# Designing a minibinder for a pyrophosphokinase

The target is 2-amino-4-hydroxy-6-hydroxymethyldihydropteridine pyrophosphokinase from Thermodesulfobacteriota.

Target sequence: MFQPQTLKKVFLSLGSNLGNKEKYLKRALFYLEKIPFKIKKVSSIYRSAPWGFSSSKEFLNLCVLGETSLSPLSLLFEIKKIEALLGRKIYIQRKEYKDRKIDIDIILYENLIFQTDILSIPHPLFHLRAFVMKPALEIAPSWIHPKFNLTLNELYEKFKHVLNLQEIHKYTTLK

Starting binder sequence: MTELEKKFEEMAKKMDELIEKNDNRLTKKDFEEVLKEVFGEDGKEEFFKLFDEFAKSFEKKNQ

Folding the sequences together gives this model.
């Protein structure tokens, strides 16, 4: 008998804006299955351009609903190793935007409110980012945001006036 | 197991205990206290130093 170390539900955002973006997203999903993390749902890929359209500047983003036995910090550590395998540089603390082969962010971890210099959960201001919220509606609409006490679907409706201003389009579904 | 990995496991356990005690919340102050418990008086600086060393070693190994 083994049980019951509880699997924790986790919502991740994956993004890429450099190189073969779709391939990096697919590789990230592959490596996630090699750590104690079980993928339950994967969203469609969404495409956006930060300043005007250019294929070298476009982002591809998707979200993942999964389960893990890892603590929040242990999961972060494994994620940083995956990012390194795909992008060669490990940074524990990110304070600025940079072009990346792959980014993996922890958006939600159960109903945890976790505030540190290296990891914040819920991920700050994710409710204002269409590239998170649109995929979230696909795979986790009923997940309750622990600070707002609203489902992600309700959060989307509350902030759709900001979210709808962001130009973003469904791209390709992996799998 | 590297020194960082051992320290990180210790941090994770202590933080899980605080999260459970504090009704699924962990503050920046809580995090800094755990760093001090695990790494000593300059815990935050020591953590970042050790992490940077691990990162460089890991990146070289996987080039």
């Amino acid at each position: 008998m083994f049980q019951p170390q509880t699997l924790k539900k986790v919502f991740l955002s994956l993004g890429s804006n450099l190189g073969n973006k779709e391939k990096y997203l697919k590789r990230a999903l592959f490596y996630l299955e090699k750590i104690p993390f079980k993928i339950k749902k994967v969203s469609s890929i969404y495409r956006s351009a930060p300043w005007g359209f250019s294929s070298s500047k476009e982002f591809l983003n998707l979200c993942v609903l999964g389960e893990t036995s890892l603590s929040p910090l242990s999961l972060l550590f494994e994620i940083k190793k995956i990012e390194a395998l795909l992008g060669r540089k490990i940074y524990i603390q990110r304070k600025e935007y940079k072009d990346r082969k792959i980014d993996i962010d922890i958006i939600l971890y159960e109903n945890l409110i976790f505030q540190t210099d290296i990891l914040s959960i819920p991920h700050p201001l994710f409710h204002l980012r269409a590239f998170v919220m649109k995929p979230a509606l696909e795979i986790a609409p009923s997940w309750i945001h622990p600070k707002f006490n609203l489902t992600l679907n309700e959060l989307y409706e509350k902030f759709k006036h900001v979210l709808n201003l962001q130009e973003i389009h469904k791209y390709t579904t992996l799998k | 197991m590297t020194e960082l990995e051992k320290k990180f496991e210790e941090m994770a356990k202590k933080m899980d205990e605080l999260i459970e005690k504090n009704d699924n919340r962990l503050t920046k102050k809580d995090f800094e206290e755990v760093l001090k418990e695990v790494f000593g008086e300059d815990g935050k600086e020591e953590f970042f130093k050790l992490f940077d060393e691990f990162a460089k070693s890991f990146e070289k190994k996987n080039q």

All structures, and all gains, losses and ties in binding, are computed estimates rather than measurements.

## 1. N24L and T27Q

The starting binder is the first parent. Its loop residue N24 hydrogen-bonds to target N111, rests against L112 and pairs backbones with I113, while T27 grazes target Q115. The N24L/T27Q form is predicted to perform far worse than the parent. No reliable binding pose emerges. Leucine cannot make asparagine's side-chain hydrogen bond, a plausible cost, although T27Q may contribute.

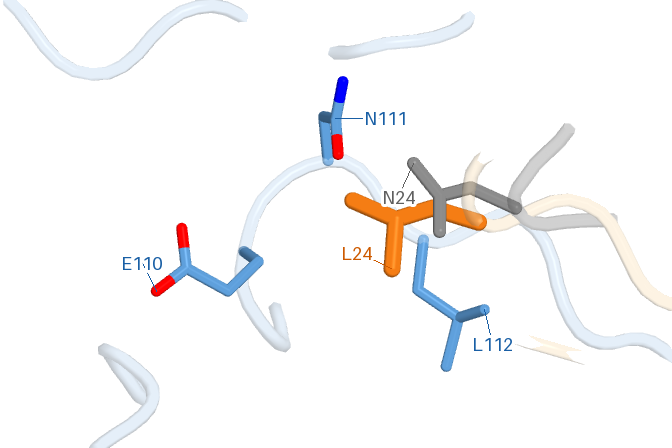
N24L is shown near target E110, N111 and L112, with the old side chain gray, the new one orange and target residues blue. These views use one predicted model apiece and draw its polar contacts as dashes; the description keeps to bonds found in a majority of the models.

## 2. E32P and F58Y

Binder E32, in helix 2, lies near the like-charged target D117. In helix 3, F58 contacts target K81, A84, L85 and I90. Together these edits severely hurt predicted binding, and the binder cannot be placed with confidence. Proline may distort helix 2, outweighing any relief of repulsion, or the tyrosine hydroxyl may suit its largely nonpolar surroundings poorly.

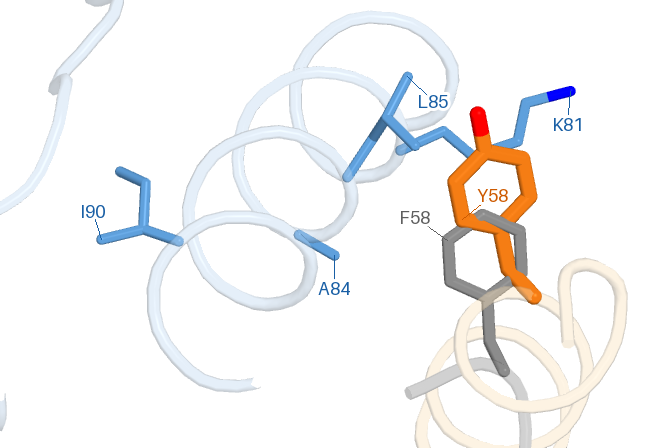
F58Y is shown with target K81, A84, L85 and I90.

## 3. K28D and F51L

Binder K28, in helix 2, shares a backbone hydrogen bond with target Q115, and F51, in helix 3, lies against target F77, I90 and I92. The pair of edits strongly disfavors modelled binding, leaving no dependable pose. Aspartate could repel target D117, and leucine may be too small to span the hydrophobic patch under the ring.

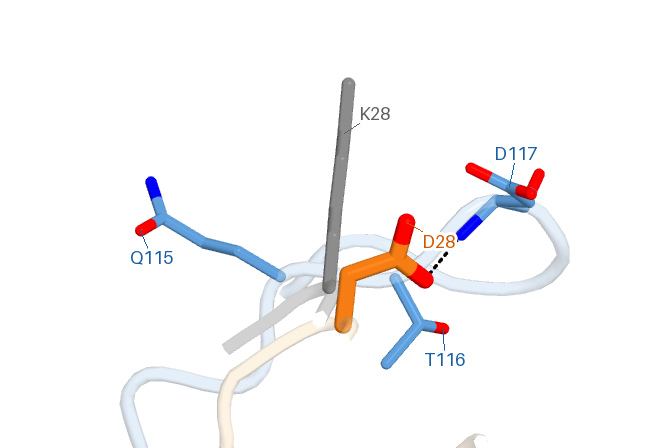
K28D is shown with target Q115, T116 and D117.

## 4. F54L and F58V

In binder helix 3, F54 touches target F77 and K81, and F58 covers target K81, A84, L85 and I90. The edited form is computed to perform worse than the parent. L54 retains only target F77, and V58 only target K81. Binder F51 finds new partners but leaves target I90, while F47 and F48 lose target I92. The smaller side chains apparently give up more packing than this rearrangement recovers.

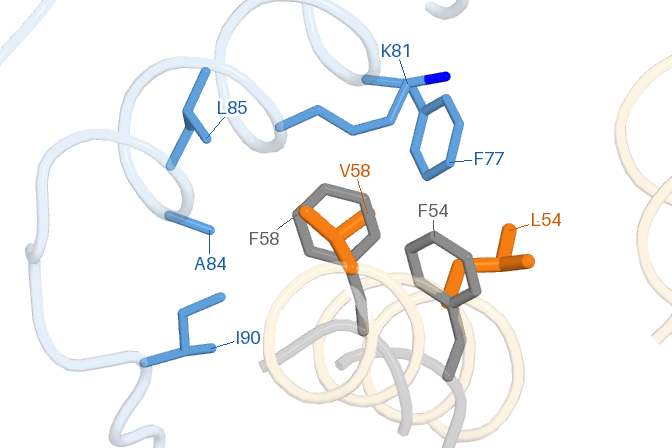
F54L and F58V are shown with target F77, K81, A84, L85 and I90.

## 5. R25I and L26F

In the binder loop, R25 leans on target I113. L26 pairs its backbone with target I113 and Q115 and contacts F114. These edits help predicted binding, and the design becomes the parent. I25 and F26 preserve those contacts, and F26 also reaches target T116. Broader nonpolar coverage of the target strand may explain the gain, though neither edit is tested alone.

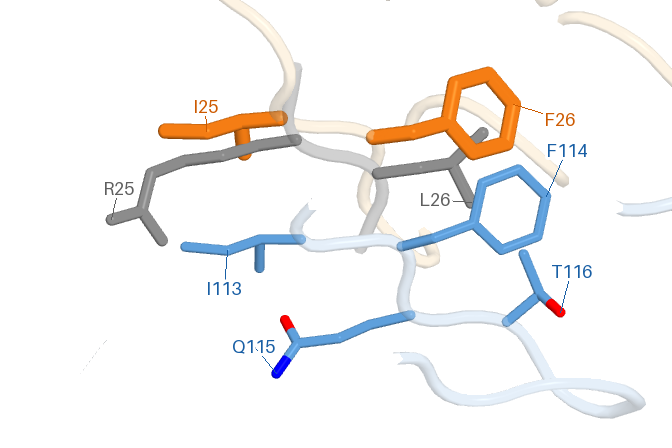
R25I and L26F are shown with target I113, F114, Q115 and T116.

## 6. F26Y and F47W

Binder F26 lies over target F114 and T116, and F47, in helix 3, touches target I118. Enlarging both rings heavily disfavors computed binding. With no trustworthy pose, the cause is uncertain: the hydroxyl may be costly to bury, or tryptophan may crowd the interface.

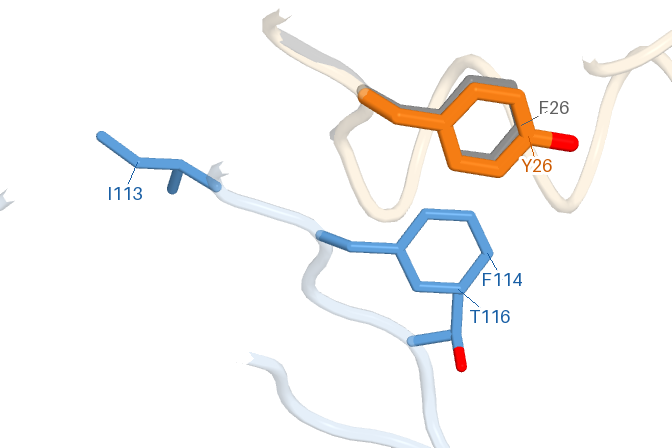
F26Y is shown with target I113, F114 and T116.

## 7. F8R and F31I

F8, in binder helix 1, contacts target L73 and F77, while F31, in helix 2, contacts target T116 and I118. The F8R/F31I form performs far worse than the parent in the prediction, which yields no convincing complex. Arginine brings charge to a hydrophobic patch, a likely penalty, and isoleucine may not fill the space vacated by F31.

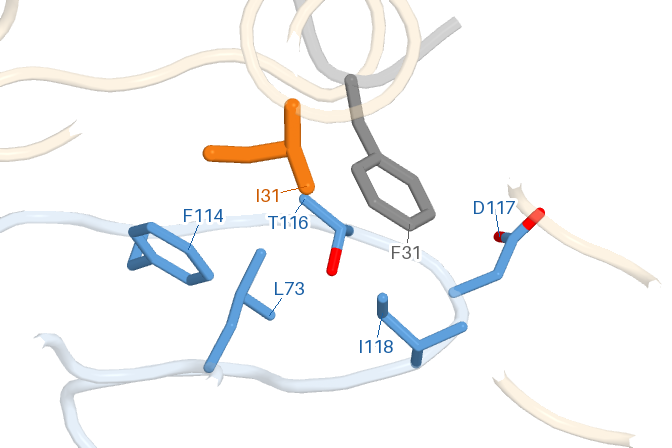
F31I is shown with target L73, F114, T116 and I118.

## 8. D16F, F26K and F58Y

Binder D16, in helix 1, brushes target S71. F26 covers target F114 and T116, and F58 meets target K81, A84 and L85. The combination greatly hurts predicted binding, and its pose is unresolved. Lysine's charge beside target F114 is one suspect. F58Y appears in a second poor design, but again alongside other edits.

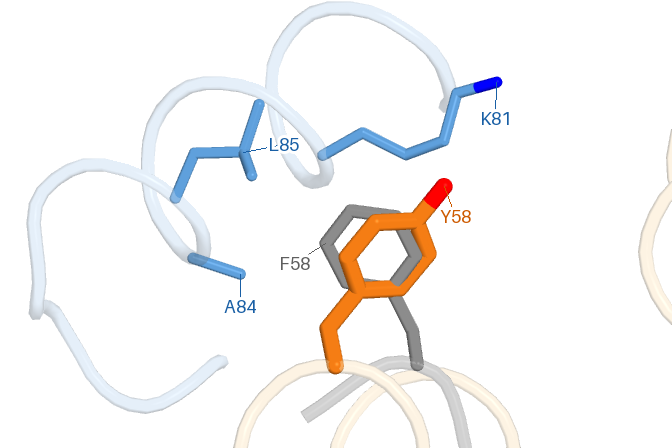
F58Y is shown with target K81, A84 and L85.

## 9. L4S, F26Y and N62Y

Near the binder's ends, L4 touches target F77 and N62 touches target L85. F26 sits on target F114 and T116. These edits strongly disfavor modelled binding. Both tyrosines keep their predecessors' contacts, whereas S4 makes no lasting contact. Uncovering part of target F77 could be responsible, as could a desolvation cost for the Y26 hydroxyl.

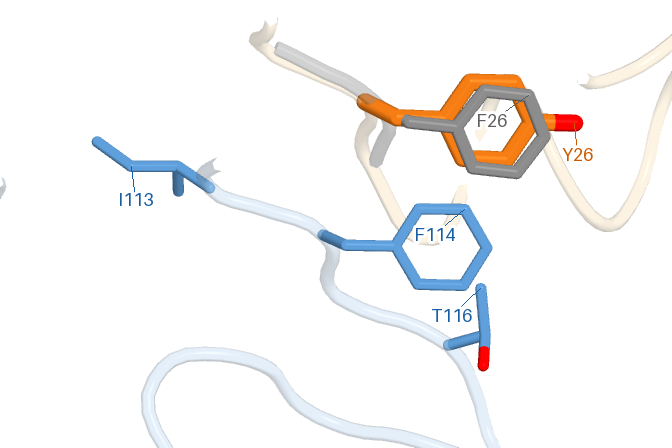
F26Y is shown beside target I113, F114 and T116.

## 10. F48L and Q63M

Binder F48, in helix 3, rests on target I118, and the terminal Q63 skims target R88. The edited form is predicted to perform worse than the parent. L48 scarcely reaches I118, M63 has no stable partner, and binder F51 replaces F31 against I118. Since Q63 offers little contact to lose, looser packing at position 48 seems the likelier cause.

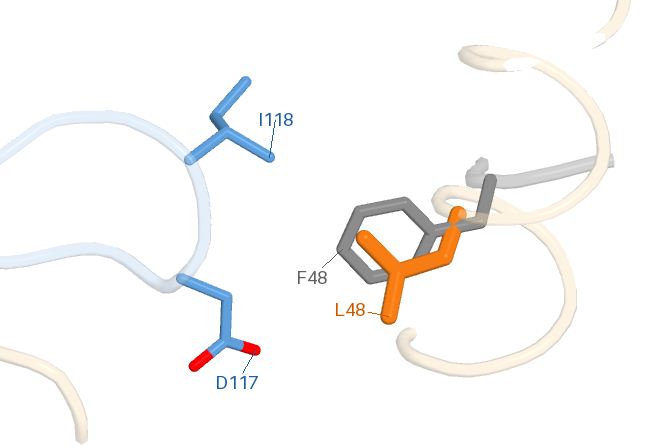
F48L is shown with target D117 and I118.

## 11. F26V and K44E

Binder F26 contacts target F114 and T116, while K44, in helix 3, forms a salt bridge with target D117. The edits hurt computed binding badly. V26 keeps the backbone pairing and target F114 but loses T116, and E44 places a negative charge beside D117. Turning attraction into repulsion is a likely penalty, though the smaller valine may share the blame.

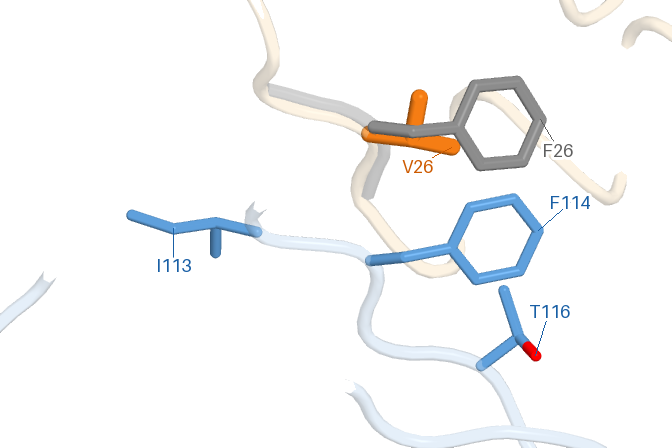
F26V is shown with target I113, F114 and T116.

## 12. F8Y and E59A

Binder F8 spans target L73 and F77. In this parent, E59 of helix 3 lies against target R88, with a hydrogen bond involving the backbone. The edits sharply disfavor predicted binding. Y8 keeps target F77 but loses L73, and A59 only brushes target A84. A hydroxyl may be unwelcome on the nonpolar patch, although the lost R88 contact is not separately tested.

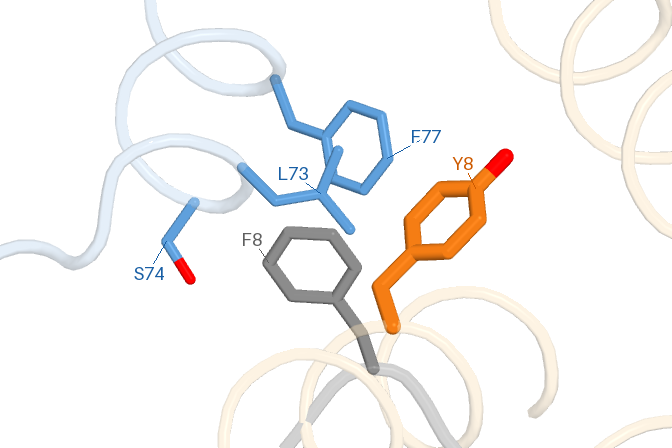
F8Y is shown with target L73, S74 and F77.

## 13. F58L and E59N

Binder F58 touches target K81, A84 and L85, and E59 engages target R88. The F58L/E59N form is predicted to perform on a par with the parent, which is retained. L58 contacts target K80, K81 and A84, while N59 meets target K89 and hydrogen-bonds to the I90 backbone. Gains and losses appear to balance, so an aromatic ring may be dispensable at position 58.

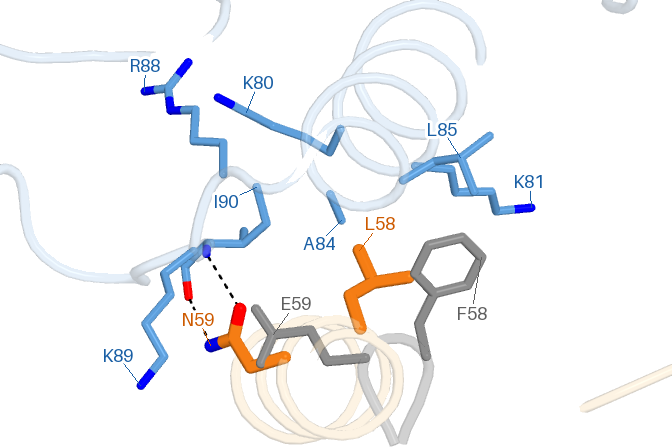
F58L and E59N are shown with target K80, K81, A84, L85, R88, K89 and I90.

## 14. K6R, F26I and E59K

Binder K6, in helix 1, has no persistent target contact. F26 covers target F114 and T116, and E59 meets target R88. These edits help modelled binding, and all are carried into a new parent.

R6 remains unengaged, I26 keeps the backbone pairing and target F114 but loses T116, and K59 only grazes target K89. Binder D16 and I19 gain contacts with target S71 and P72, respectively, while I25 leaves target I113. The contacts do not clearly explain the improvement, but suggest that neither a ring at position 26 nor the R88 interaction is essential.

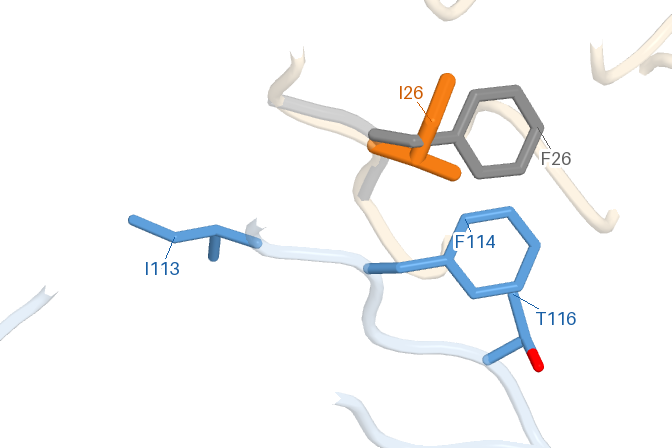
F26I is shown with target I113, F114 and T116.

## 15. D16N and K28Q

Binder D16 now rests on target S71. K28 bonds to the target Q115 backbone, touches T116 and forms a salt bridge with D117. The edits favor predicted binding, and this design becomes the parent. N16 stays on S71. Q28 keeps the Q115 and T116 contacts and hydrogen-bonds to both the side chain and the backbone of target D117. An amide, able to donate and accept hydrogen bonds, may fit this loop better than lysine does, though D16N may also contribute.

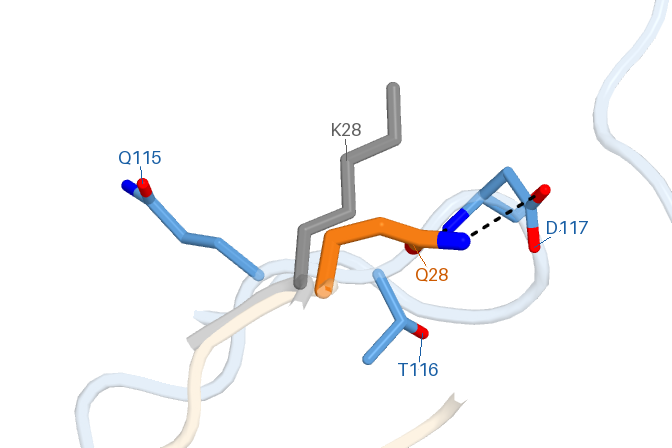
K28Q is shown with target Q115, T116 and D117.

## 16. N24G and F48Y

Binder N24 engages target N111, L112 and the I113 backbone, and F48 now contacts target I92, Q93 and I118. The edited form is computed to perform far worse than the parent. G24 retains only the backbone bond, whereas Y48 keeps its contacts and adds a hydrogen bond to target D117. Glycine probably loosens the loop while removing its side-chain contacts, and the new bond may not repay desolvation of the hydroxyl.

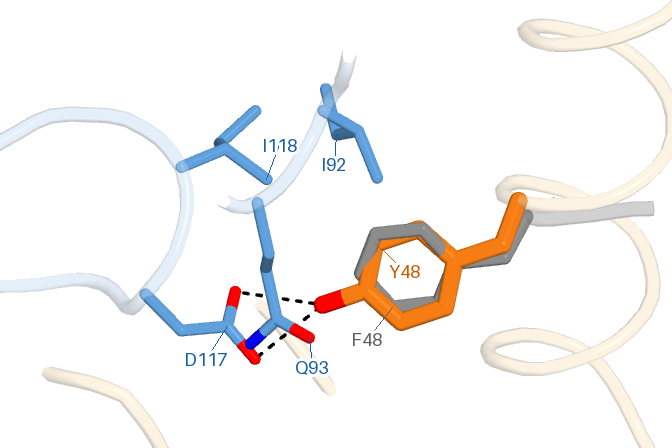
F48Y is shown with target I92, Q93, D117 and I118.

## 17. F54Y and K56E

In binder helix 3, F54 touches target F77, and K56 has no regular target partner. The edits neither help nor hurt predicted binding appreciably, so the parent stays. Y54 still meets F77, and E56 remains unengaged. Position 54 seems to have room for a hydroxyl, and the charge reversal presumably lies too far from the target to matter.

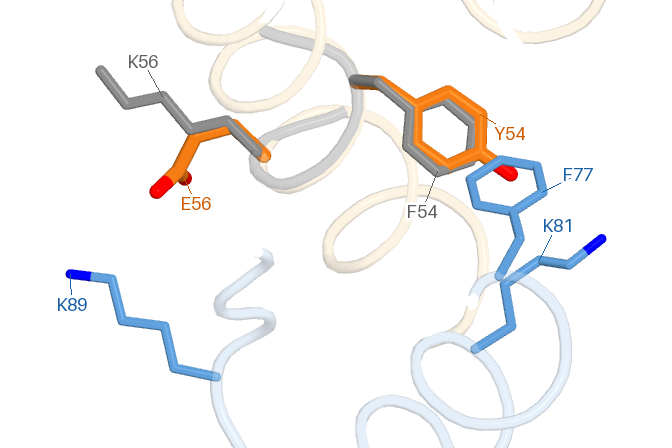
F54Y and K56E are shown with target F77, K81 and K89.

## 18. F48Y, F51L and F54Y

Along binder helix 3, F48 contacts target I92, Q93 and I118, F51 contacts target F77, I90 and I92, and F54 touches target F77. The combination strongly disfavors modelled binding. The pose shifts: Y48 hydrogen-bonds to target D117 but leaves I92 and Q93, L51 disengages, and Y54 hardly reaches F77. As F54Y is tolerated in trial 17, suspicion falls on F51L and F48Y, each also present in another poor design.

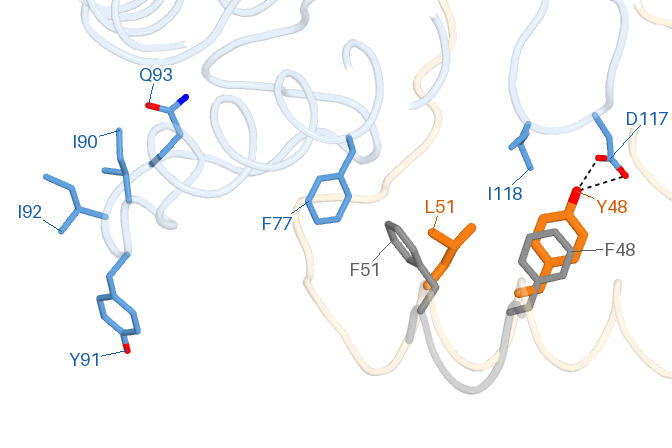
F48Y and F51L are shown with target F77, I90, I92, Q93, D117 and I118.

## What the target wants from a binder

The best design comes from trial 15 and carries K6R, D16N, R25I, L26I, K28Q and E59K. It is predicted to bind far better than the start, through a confidently modelled interface.

Final binder sequence: MTELERKFEEMAKKMNELIEKNDNIITQKDFEEVLKEVFGEDGKEEFFKLFDEFAKSFKKKNQ

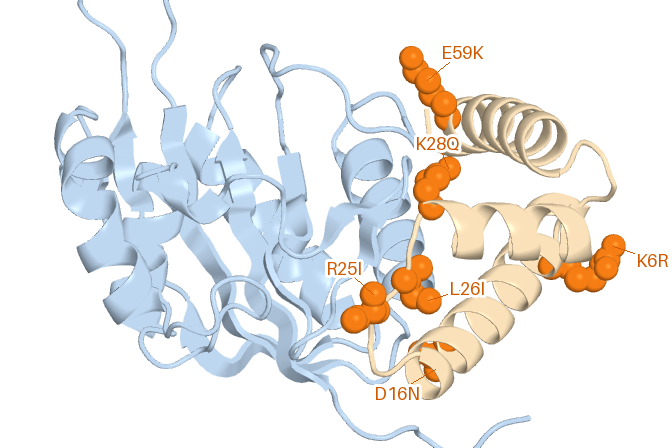
The final complex is shown with the target pale blue, the binder pale orange and side chains that differ from the start as orange spheres.

Because every trial combines edits, preferences at single positions are inferences. The predictions favor a broad hydrophobic face, with binder L4, F8, M15 and I19 covering the target surface around L73, F77 and F114, and binder F31, F47, F48 and F51 covering that around target I90, I92 and I118. Position 58 accepts phenylalanine or, alongside E59N, leucine. Position 54 accepts phenylalanine or tyrosine.

They also favor a binder backbone paired with target I113 and Q115, supported by asparagine at 24 and a sizeable nonpolar residue, isoleucine or phenylalanine, at 26. Target D117 is best matched by glutamine at 28 and lysine at 44.

Predicted binding is better in designs that avoid acidic residues at 28 and 44, tyrosine or positive charge at 8 and 26, tyrosine at 48 and 58, and proline in helix 2. The predictions likewise favor keeping N24, avoiding smaller side chains at 4, 31, 48 and 51, and not going as small as valine at 26 or 58.